Mutating a nanobody against an Amycolatopsis endophytica adenylyltransferase

A largely helical surface that mixes acidic and basic side chains with an exposed aromatic ring poses a problem of placement: a binder must cover the nonpolar parts while satisfying the charges and backbone groups beside them. Here that surface belonged to a protein adenylyltransferase from Amycolatopsis endophytica, and the binder was a nanobody. Nothing was measured: all structures were modelled, and every effect on binding was judged from a computed assessment of the interface.

Target sequence, possibly a single domain: MYEWASRTRTVNISKEQSTFCAWQFVDDEISAILAQLEQDRWLVGLNREKFVERLAHYYGEINARHPFREGNGRTQRAFLRQLAAAAGWRLDWSALNRDDNLTASRENFRTAGTGLLIRVLNPVVVRI

Starting nanobody: EVQLVESGGGLVQAGGSLRLSCVASGITIKYNRMAWYRQPPGNERDWVATIFLDATEYADSVKGRFTVSRDNAKNTLYLQMNSLEPEDTATYYCWDSNSNIWGQGTLVTVSS

The two are predicted to dock like this:
């Protein structure tokens, strides 16, 4: 079970990885994201195409809202990695093209569109 | 029941300024991703500017000349357009991404 319910979240990662510090969330922004995820069954049971599509949606929503305070994307990537792992997927962030990610993220901000984000995230998603 | 009503368009000489308003009803816009688009005569709608929470972005063609803002108390989105050029001639539309509702548009004509 994820520890996403408290206002100061701690993302617990295995002891082979660093324990993340408690995250400070903006109440309304993170609550909306978590409520959507619950309705989406935490992305469990999706084929690869659908998983990438829904992952792109949440990736874009988190980018646009900035619900994590650290500012460099590390907490966002850790959160998404843990979400993906629980749903049966590994995220290989080294496969993320930096320039294409910037372009896709700006388009998503502008229009809520996810088409470019889907293309950018597709090589990142690997079956466990 | 969701409605967006644009106003403030009109005829203006090149170099002039206009402020467009978009009054929203049936929704509260404070937390919504909202945008201005424009449709030049005989062309597709083009994105102009987006505001979401405290962040804004602009099309390259309007950067430095246009400013998007909102007044949460009046539930109104604004577009301040300065240094207008004939290429800015278009019908301007307000859009709310959450409801995917568009306004009826307000015509801006920039004469040389």
């Amino acid at each position: 079970m994820y520890e996403w319910a408290s206002r100061t979240r701690t993302v617990n990662i295995s002891k082979e990885q660093s324990t993340f510090c408690a995250w400070q969330f903006v109440d309304d922004e993170i609550s909306a994201i978590l409520a959507q995820l619950e309705q989406d069954r935490w992305l469990v049971g999706l084929n690869r195409e659908k998983f990438v599509e829904r992952l792109a949606h949440y990736y874009g929503e988190i980018n646009a809202r900035h619900p994590f305070r650290e500012g460099n994307g590390r907490t966002q990537r850790a959160f998404l990695r843990q979400l993906a792992a629980a749903a049966g997927w590994r995220l290989d962030w080294s496969a993320l093209n930096r320039d294409d990610n910037l372009t896709a993220s700006r388009e998503n901000f502008r229009t809520a569109g996810t088409g470019l984000l889907i293309r950018v995230l597709n090589p990142v998603v690997v079956r466990i | 029941e969701v409605q967006l009503v644009e106003s403030g368009g009109g005829l203006v000489q090149a170099g002039g300024s206009l402020r467009l308003s978009c009054v929203a009803s049936g929704i509260t816009i404070k937390y919504n991703r909202m945008a201005w688009y424009r449709q030049p005569p005989g062309n597709e709608r083009d994105w102009v500017a987006t505001i979401f929470l405290d962040a804004t972005e602009y099309a390259d063609s309007v950067k430095g000349r246009f400013t998007v803002s909102r007044d949460n108390a009046k539930n109104t989105l604004y577009l301040q357009m300065n240094s207008l050029e004939p290429e800015d001639t278009a019908t301007y539309y307000c859009w709310d991404s959450n409801s995917n509702i568009w306004g009826q548009g307000t015509l801006v004509t920039v004469s040389s």

Numbering is sequential along each chain and follows no antibody scheme. Each design was made by mutating the incumbent, the best binder so far by prediction, and was compared with it.

The first design carried R33D in CDR1, and predicted affinity decreased sharply. Binder R33 had formed a salt bridge with target E61, hydrogen-bonded to the backbone of target F109 and rested against target A112. The mutant could not be placed reliably, but a short acid would presumably lose these interactions and repel E61.

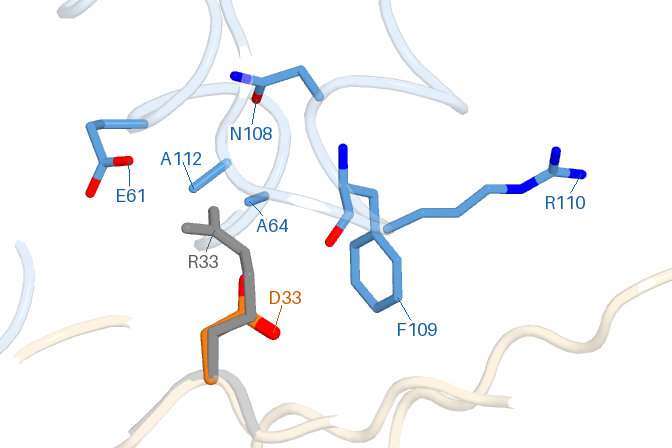
R33D laid onto the earlier pose near target E61, F109 and A112, with the old side chain gray, the new one orange and target residues blue. Dashes in these pictures mark polar contacts in a single prediction; the description keeps to bonds found in a majority of the models.

R33F with F52Y was strongly disfavored by the calculation. In CDR2, F52 had lain against target A64, R65 and F109. Tyrosine added a hydroxyl at that position, while phenylalanine at 33 could not pair with E61. The binding mode was uncertain, and the two effects could not be separated.

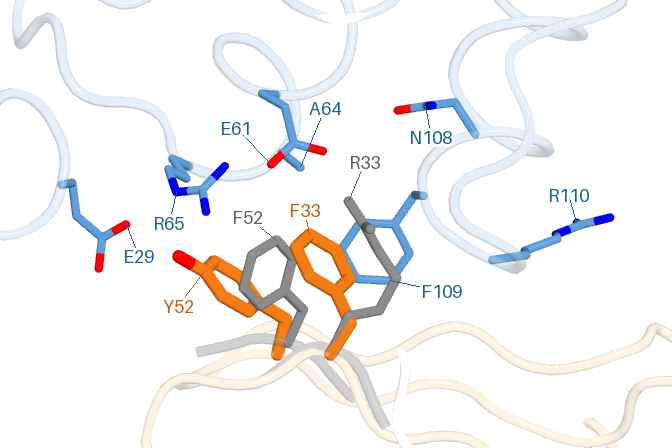
R33F and F52Y laid onto the earlier pose near target E61, A64, R65 and F109.

L53F with S97G left predicted affinity essentially unchanged. Phenylalanine in CDR2 met the same target residues as leucine, E29 and R65, and position 97 in CDR3 still only grazed target A112. Although R33 gained hydrogen bonds to target N108, the starting design remained the incumbent.

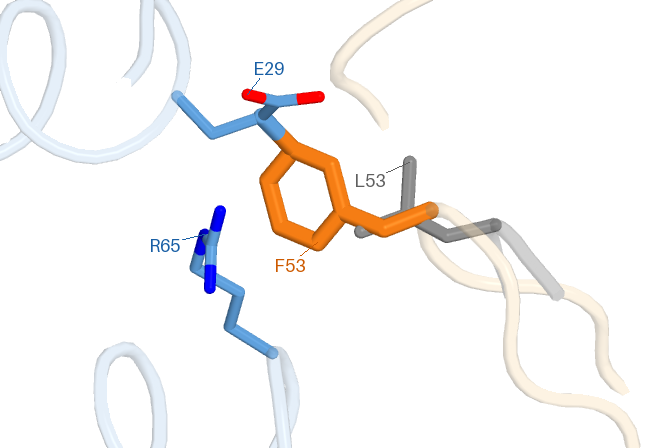
L53F beside target E29 and R65.

Combining R33E with S97R gave a poorer predicted binder. Glutamate reversed the charge that had faced target E61, and arginine added bulk where serine had scarcely reached the target. No dependable pose emerged to show why the loss was milder than with R33D.

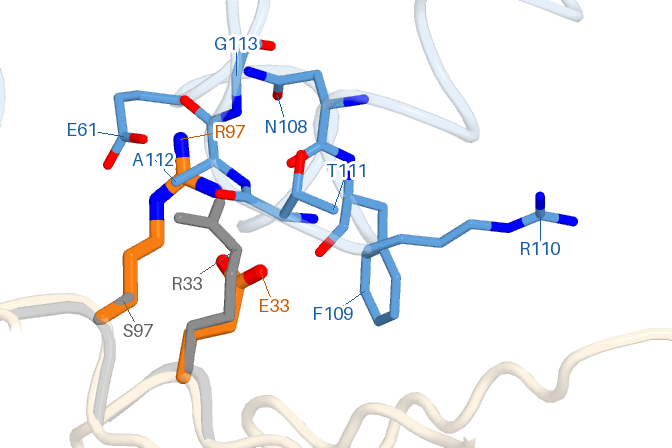
R33E and S97R laid onto the earlier pose near target E61, T111 and A112.

For Y31R with R33W, the predicted effect was strongly negative. Y31 had only brushed target D28 and E29. An arginine there might have suited those acids, but any benefit was outweighed, plausibly by the loss of the R33 salt bridge. The model could not settle on a binding mode.

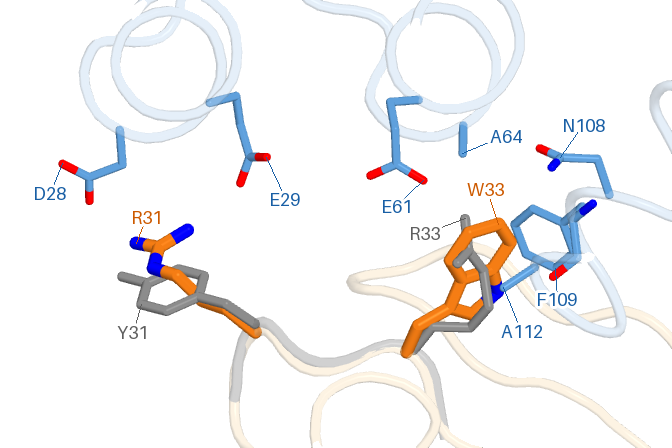
Y31R and R33W laid onto the earlier pose near target D28, E29 and E61.

With T50I in CDR2, predicted affinity was much lower. T50 had nestled against target F109 and R110 and hydrogen-bonded to the R110 backbone. Isoleucine keeps threonine's branching but is larger and has no hydroxyl, so crowding or an unsatisfied backbone group may have been responsible. The mutant's placement was unreliable.

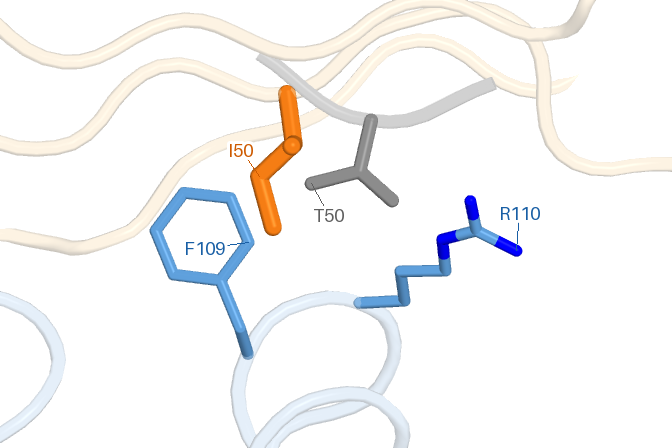
T50I beside target F109 and R110.

The pair R33Q and T50Q also decreased predicted affinity steeply. Glutamine can hydrogen-bond, but it lacks the charge that R33 offered target E61 and is longer than the threonine beside target R110. Without a trustworthy pose, either substitution could have been the cause.

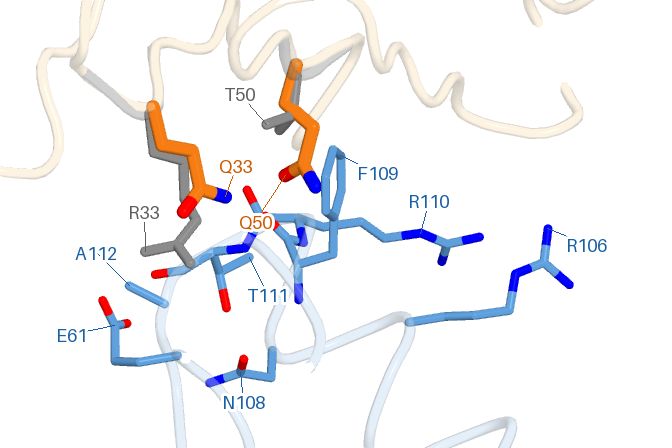
R33Q and T50Q laid onto the earlier pose near target E61, F109 and R110.

A55L with W95H had no clear predicted effect and was not retained. Leucine in CDR2 touched target F109 as alanine had, while histidine in CDR3 lost the tryptophan's contact with target T111. R33 moved its backbone hydrogen bond from target F109 to N108. The T111 contact appeared dispensable, unless leucine compensated for it.

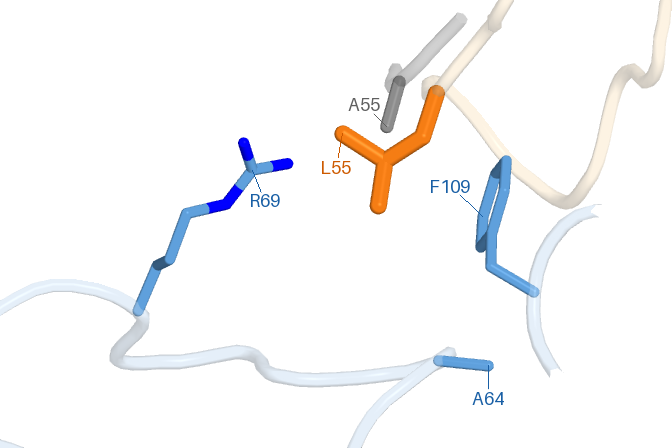
A55L beside target A64 and F109.

The calculation was likewise indifferent to L53M with S97P, and the incumbent stood. Methionine kept leucine's contact with target E29 but not with R65, proline reached target T111, and R33 gained a hydrogen bond to the target N108 backbone. Both mutated positions seemed permissive.

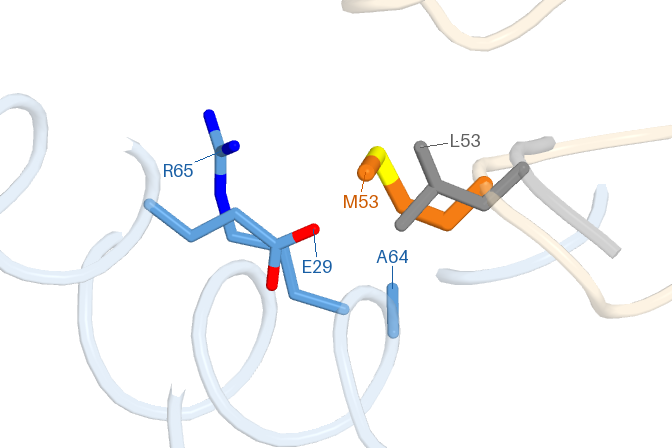
L53M beside target E29 and R65.

R33M alone produced a far poorer predicted binder. Methionine is long and flexible like arginine, but it can neither form a salt bridge with target E61 nor donate a side-chain hydrogen bond. The complex was poorly defined, suggesting that a long nonpolar chain could not stand in for the guanidinium group.

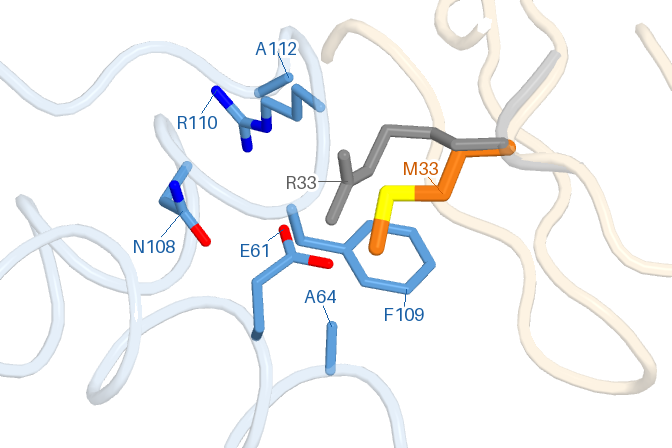
R33M laid onto the earlier pose near target E61, F109 and A112.

With N32D and A55K, predicted affinity increased, and this design became the incumbent. K55 preserved alanine's contact with target F109 and added a hydrogen bond to the target A64 backbone, as suits an amine on a long tether. Position 32 in CDR1 made no consistent target contact before or after. Lysine thus offered the visible explanation, although neither mutation was tested alone.

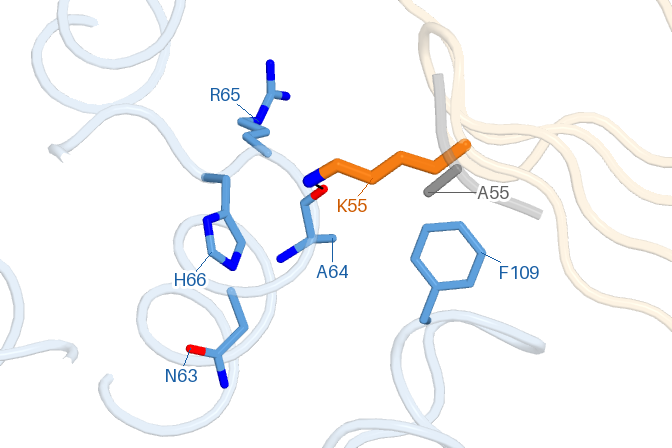
A55K beside target A64 and F109.

E57F with W95E was heavily disfavored by the calculation. In the incumbent, E57 of CDR2 touched target F109 and formed a salt bridge with target R110, while W95 covered target T111 and A112. The mutant had no reliable placement. Because histidine had been tolerated at 95, the lost salt bridge was a reasonable suspect, but the new acid at 95 could also have contributed.

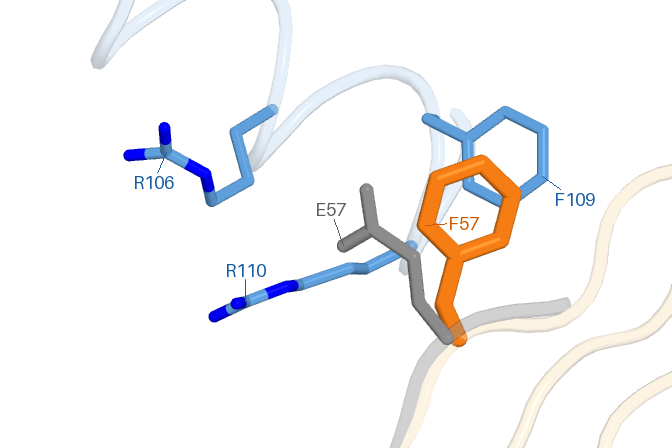
E57F laid onto the earlier pose near target R106, F109 and R110.

The predicted effect of E57D was positive, and it was carried forward. Aspartate kept the salt bridge with target R110 and now lay against that residue instead of F109. The nanobody shifted: the Y31 backbone hydrogen-bonded to target R65, and R33 reached target A64 and the G60 backbone. In exchange, R33 and framework W47 lost their hydrogen bonds to the target F109 and R110 backbones, respectively, and T50 left F109. The shorter acid may have allowed a better overall fit while preserving the charge pair.

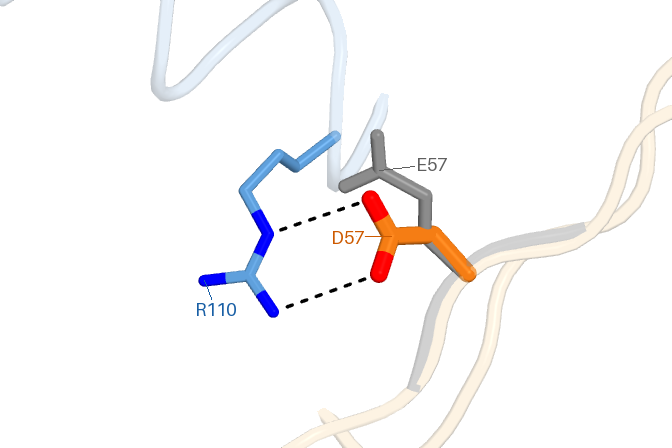
E57D beside target R110, with the old binder laid onto the new pose.

R33F with D57T lowered predicted affinity greatly. The mutations removed the salt bridges to target E61 and R110, and the nanobody was modelled on a different surface. F33 lay among target W42, F79, Q82, L83 and A86, while T57 touched target R41 and hydrogen-bonded to W42. These contacts evidently did not make up for those at the original site.

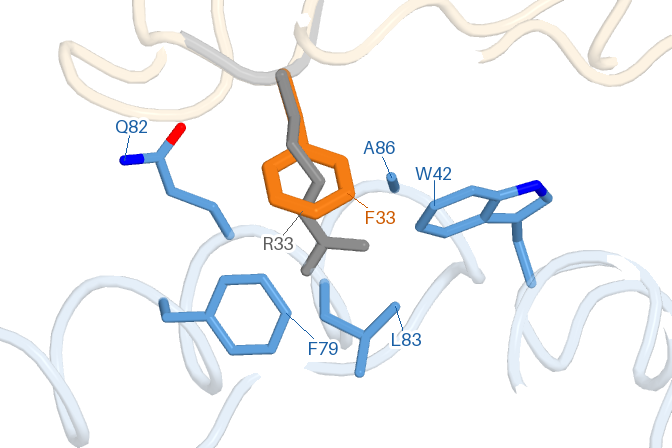
R33F among target W42, F79, Q82, L83 and A86, with the old binder laid onto the new pose.

R33Y also yielded a much poorer predicted binder. In this incumbent, R33 paired with target E61, hydrogen-bonded to target N108 and the G60 backbone, and touched target A64 and A112. A rigid, neutral ring with one hydroxyl probably could not sustain that network, and no credible pose was found.

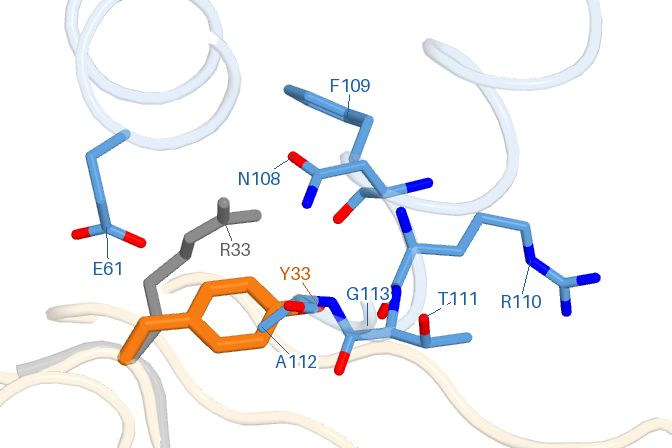
R33Y laid onto the earlier pose near target E61, N108 and A112.

With W95R, predicted affinity stayed about level, so tryptophan was kept. Arginine traded contact with target A112 for a hydrogen bond to the target T111 backbone. In the shifted pose, W47 and T50 regained contacts with target R110 and F109, while Y31 and R33 lost those acquired with E57D. The gains and losses appeared to cancel.

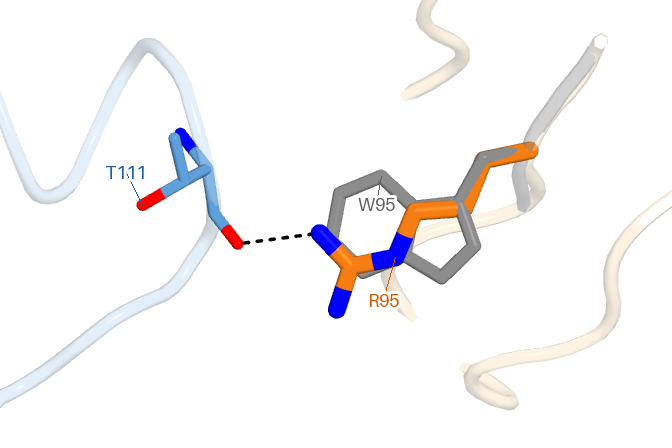
W95R beside target T111, with the old binder laid onto the new pose.

F52L with S97A was favored by the calculation and replaced the incumbent. Leucine retained phenylalanine's contacts with target A64 and R65 and also reached target F109, while A97 only skimmed target A112. As the pose shifted, Y31 hydrogen-bonded to target D28 and W47 to the target R110 backbone. R33 lost its contacts with target G60 and A64 and a hydrogen bond to N108, and it approached the like charge of target R65. The smaller leucine may have fitted more closely, but its effect was not isolated from that of S97A.

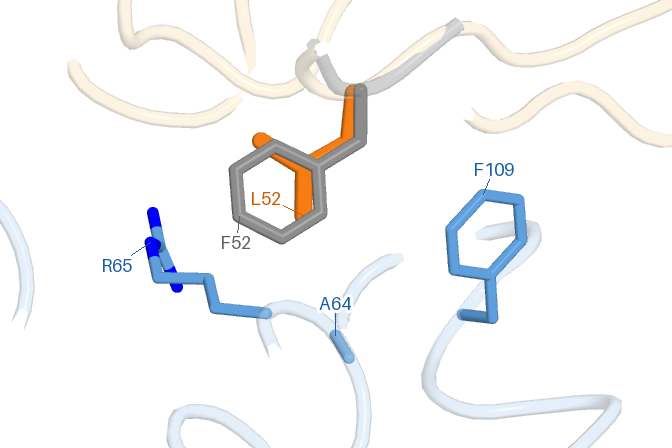
F52L beside target A64, R65 and F109, with the old binder laid onto the new pose.

That design, carrying N32D, F52L, A55K, E57D and S97A, was the best overall. Its predicted affinity was far higher than that of the starting nanobody, and its interface was modelled with confidence.

Final nanobody: EVQLVESGGGLVQAGGSLRLSCVASGITIKYDRMAWYRQPPGNERDWVATILLDKTDYADSVKGRFTVSRDNAKNTLYLQMNSLEPEDTATYYCWDANSNIWGQGTLVTVSS

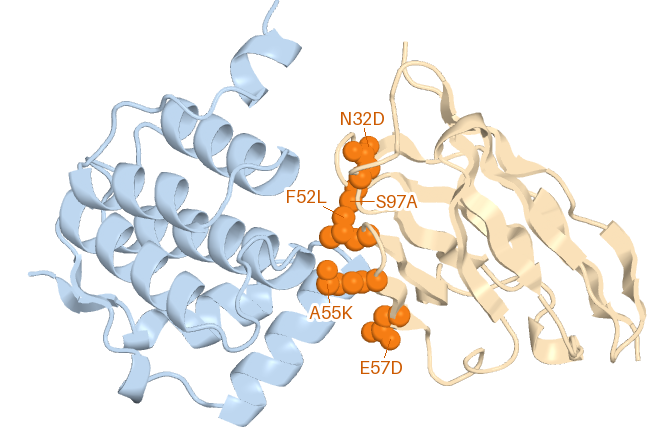
The final complex, with the target pale blue, the binder pale orange and side chains that differ from the start shown as orange spheres.

Taken together, the predictions favored a binder that answered target E61 with arginine at position 33 and target R110 with an acid at 57, preferably aspartate. They favored a small hydroxyl-bearing threonine at 50, which joined W47 in hydrogen-bonding to the R110 backbone. Around target F109, they favored leucine at 52 and lysine at 55, though each arrived with a second mutation. In the final model, K55 lay against target H66 and F109 without its earlier hydrogen bond, and Y31 engaged target D28. Positions 53, 95 and 97 tolerated several side chains, with only nonpolar ones tested at 53. The changes to avoid, by these predictions, were acidic or neutral replacements for R33, larger residues at 50 and probably loss of the negative charge at 57.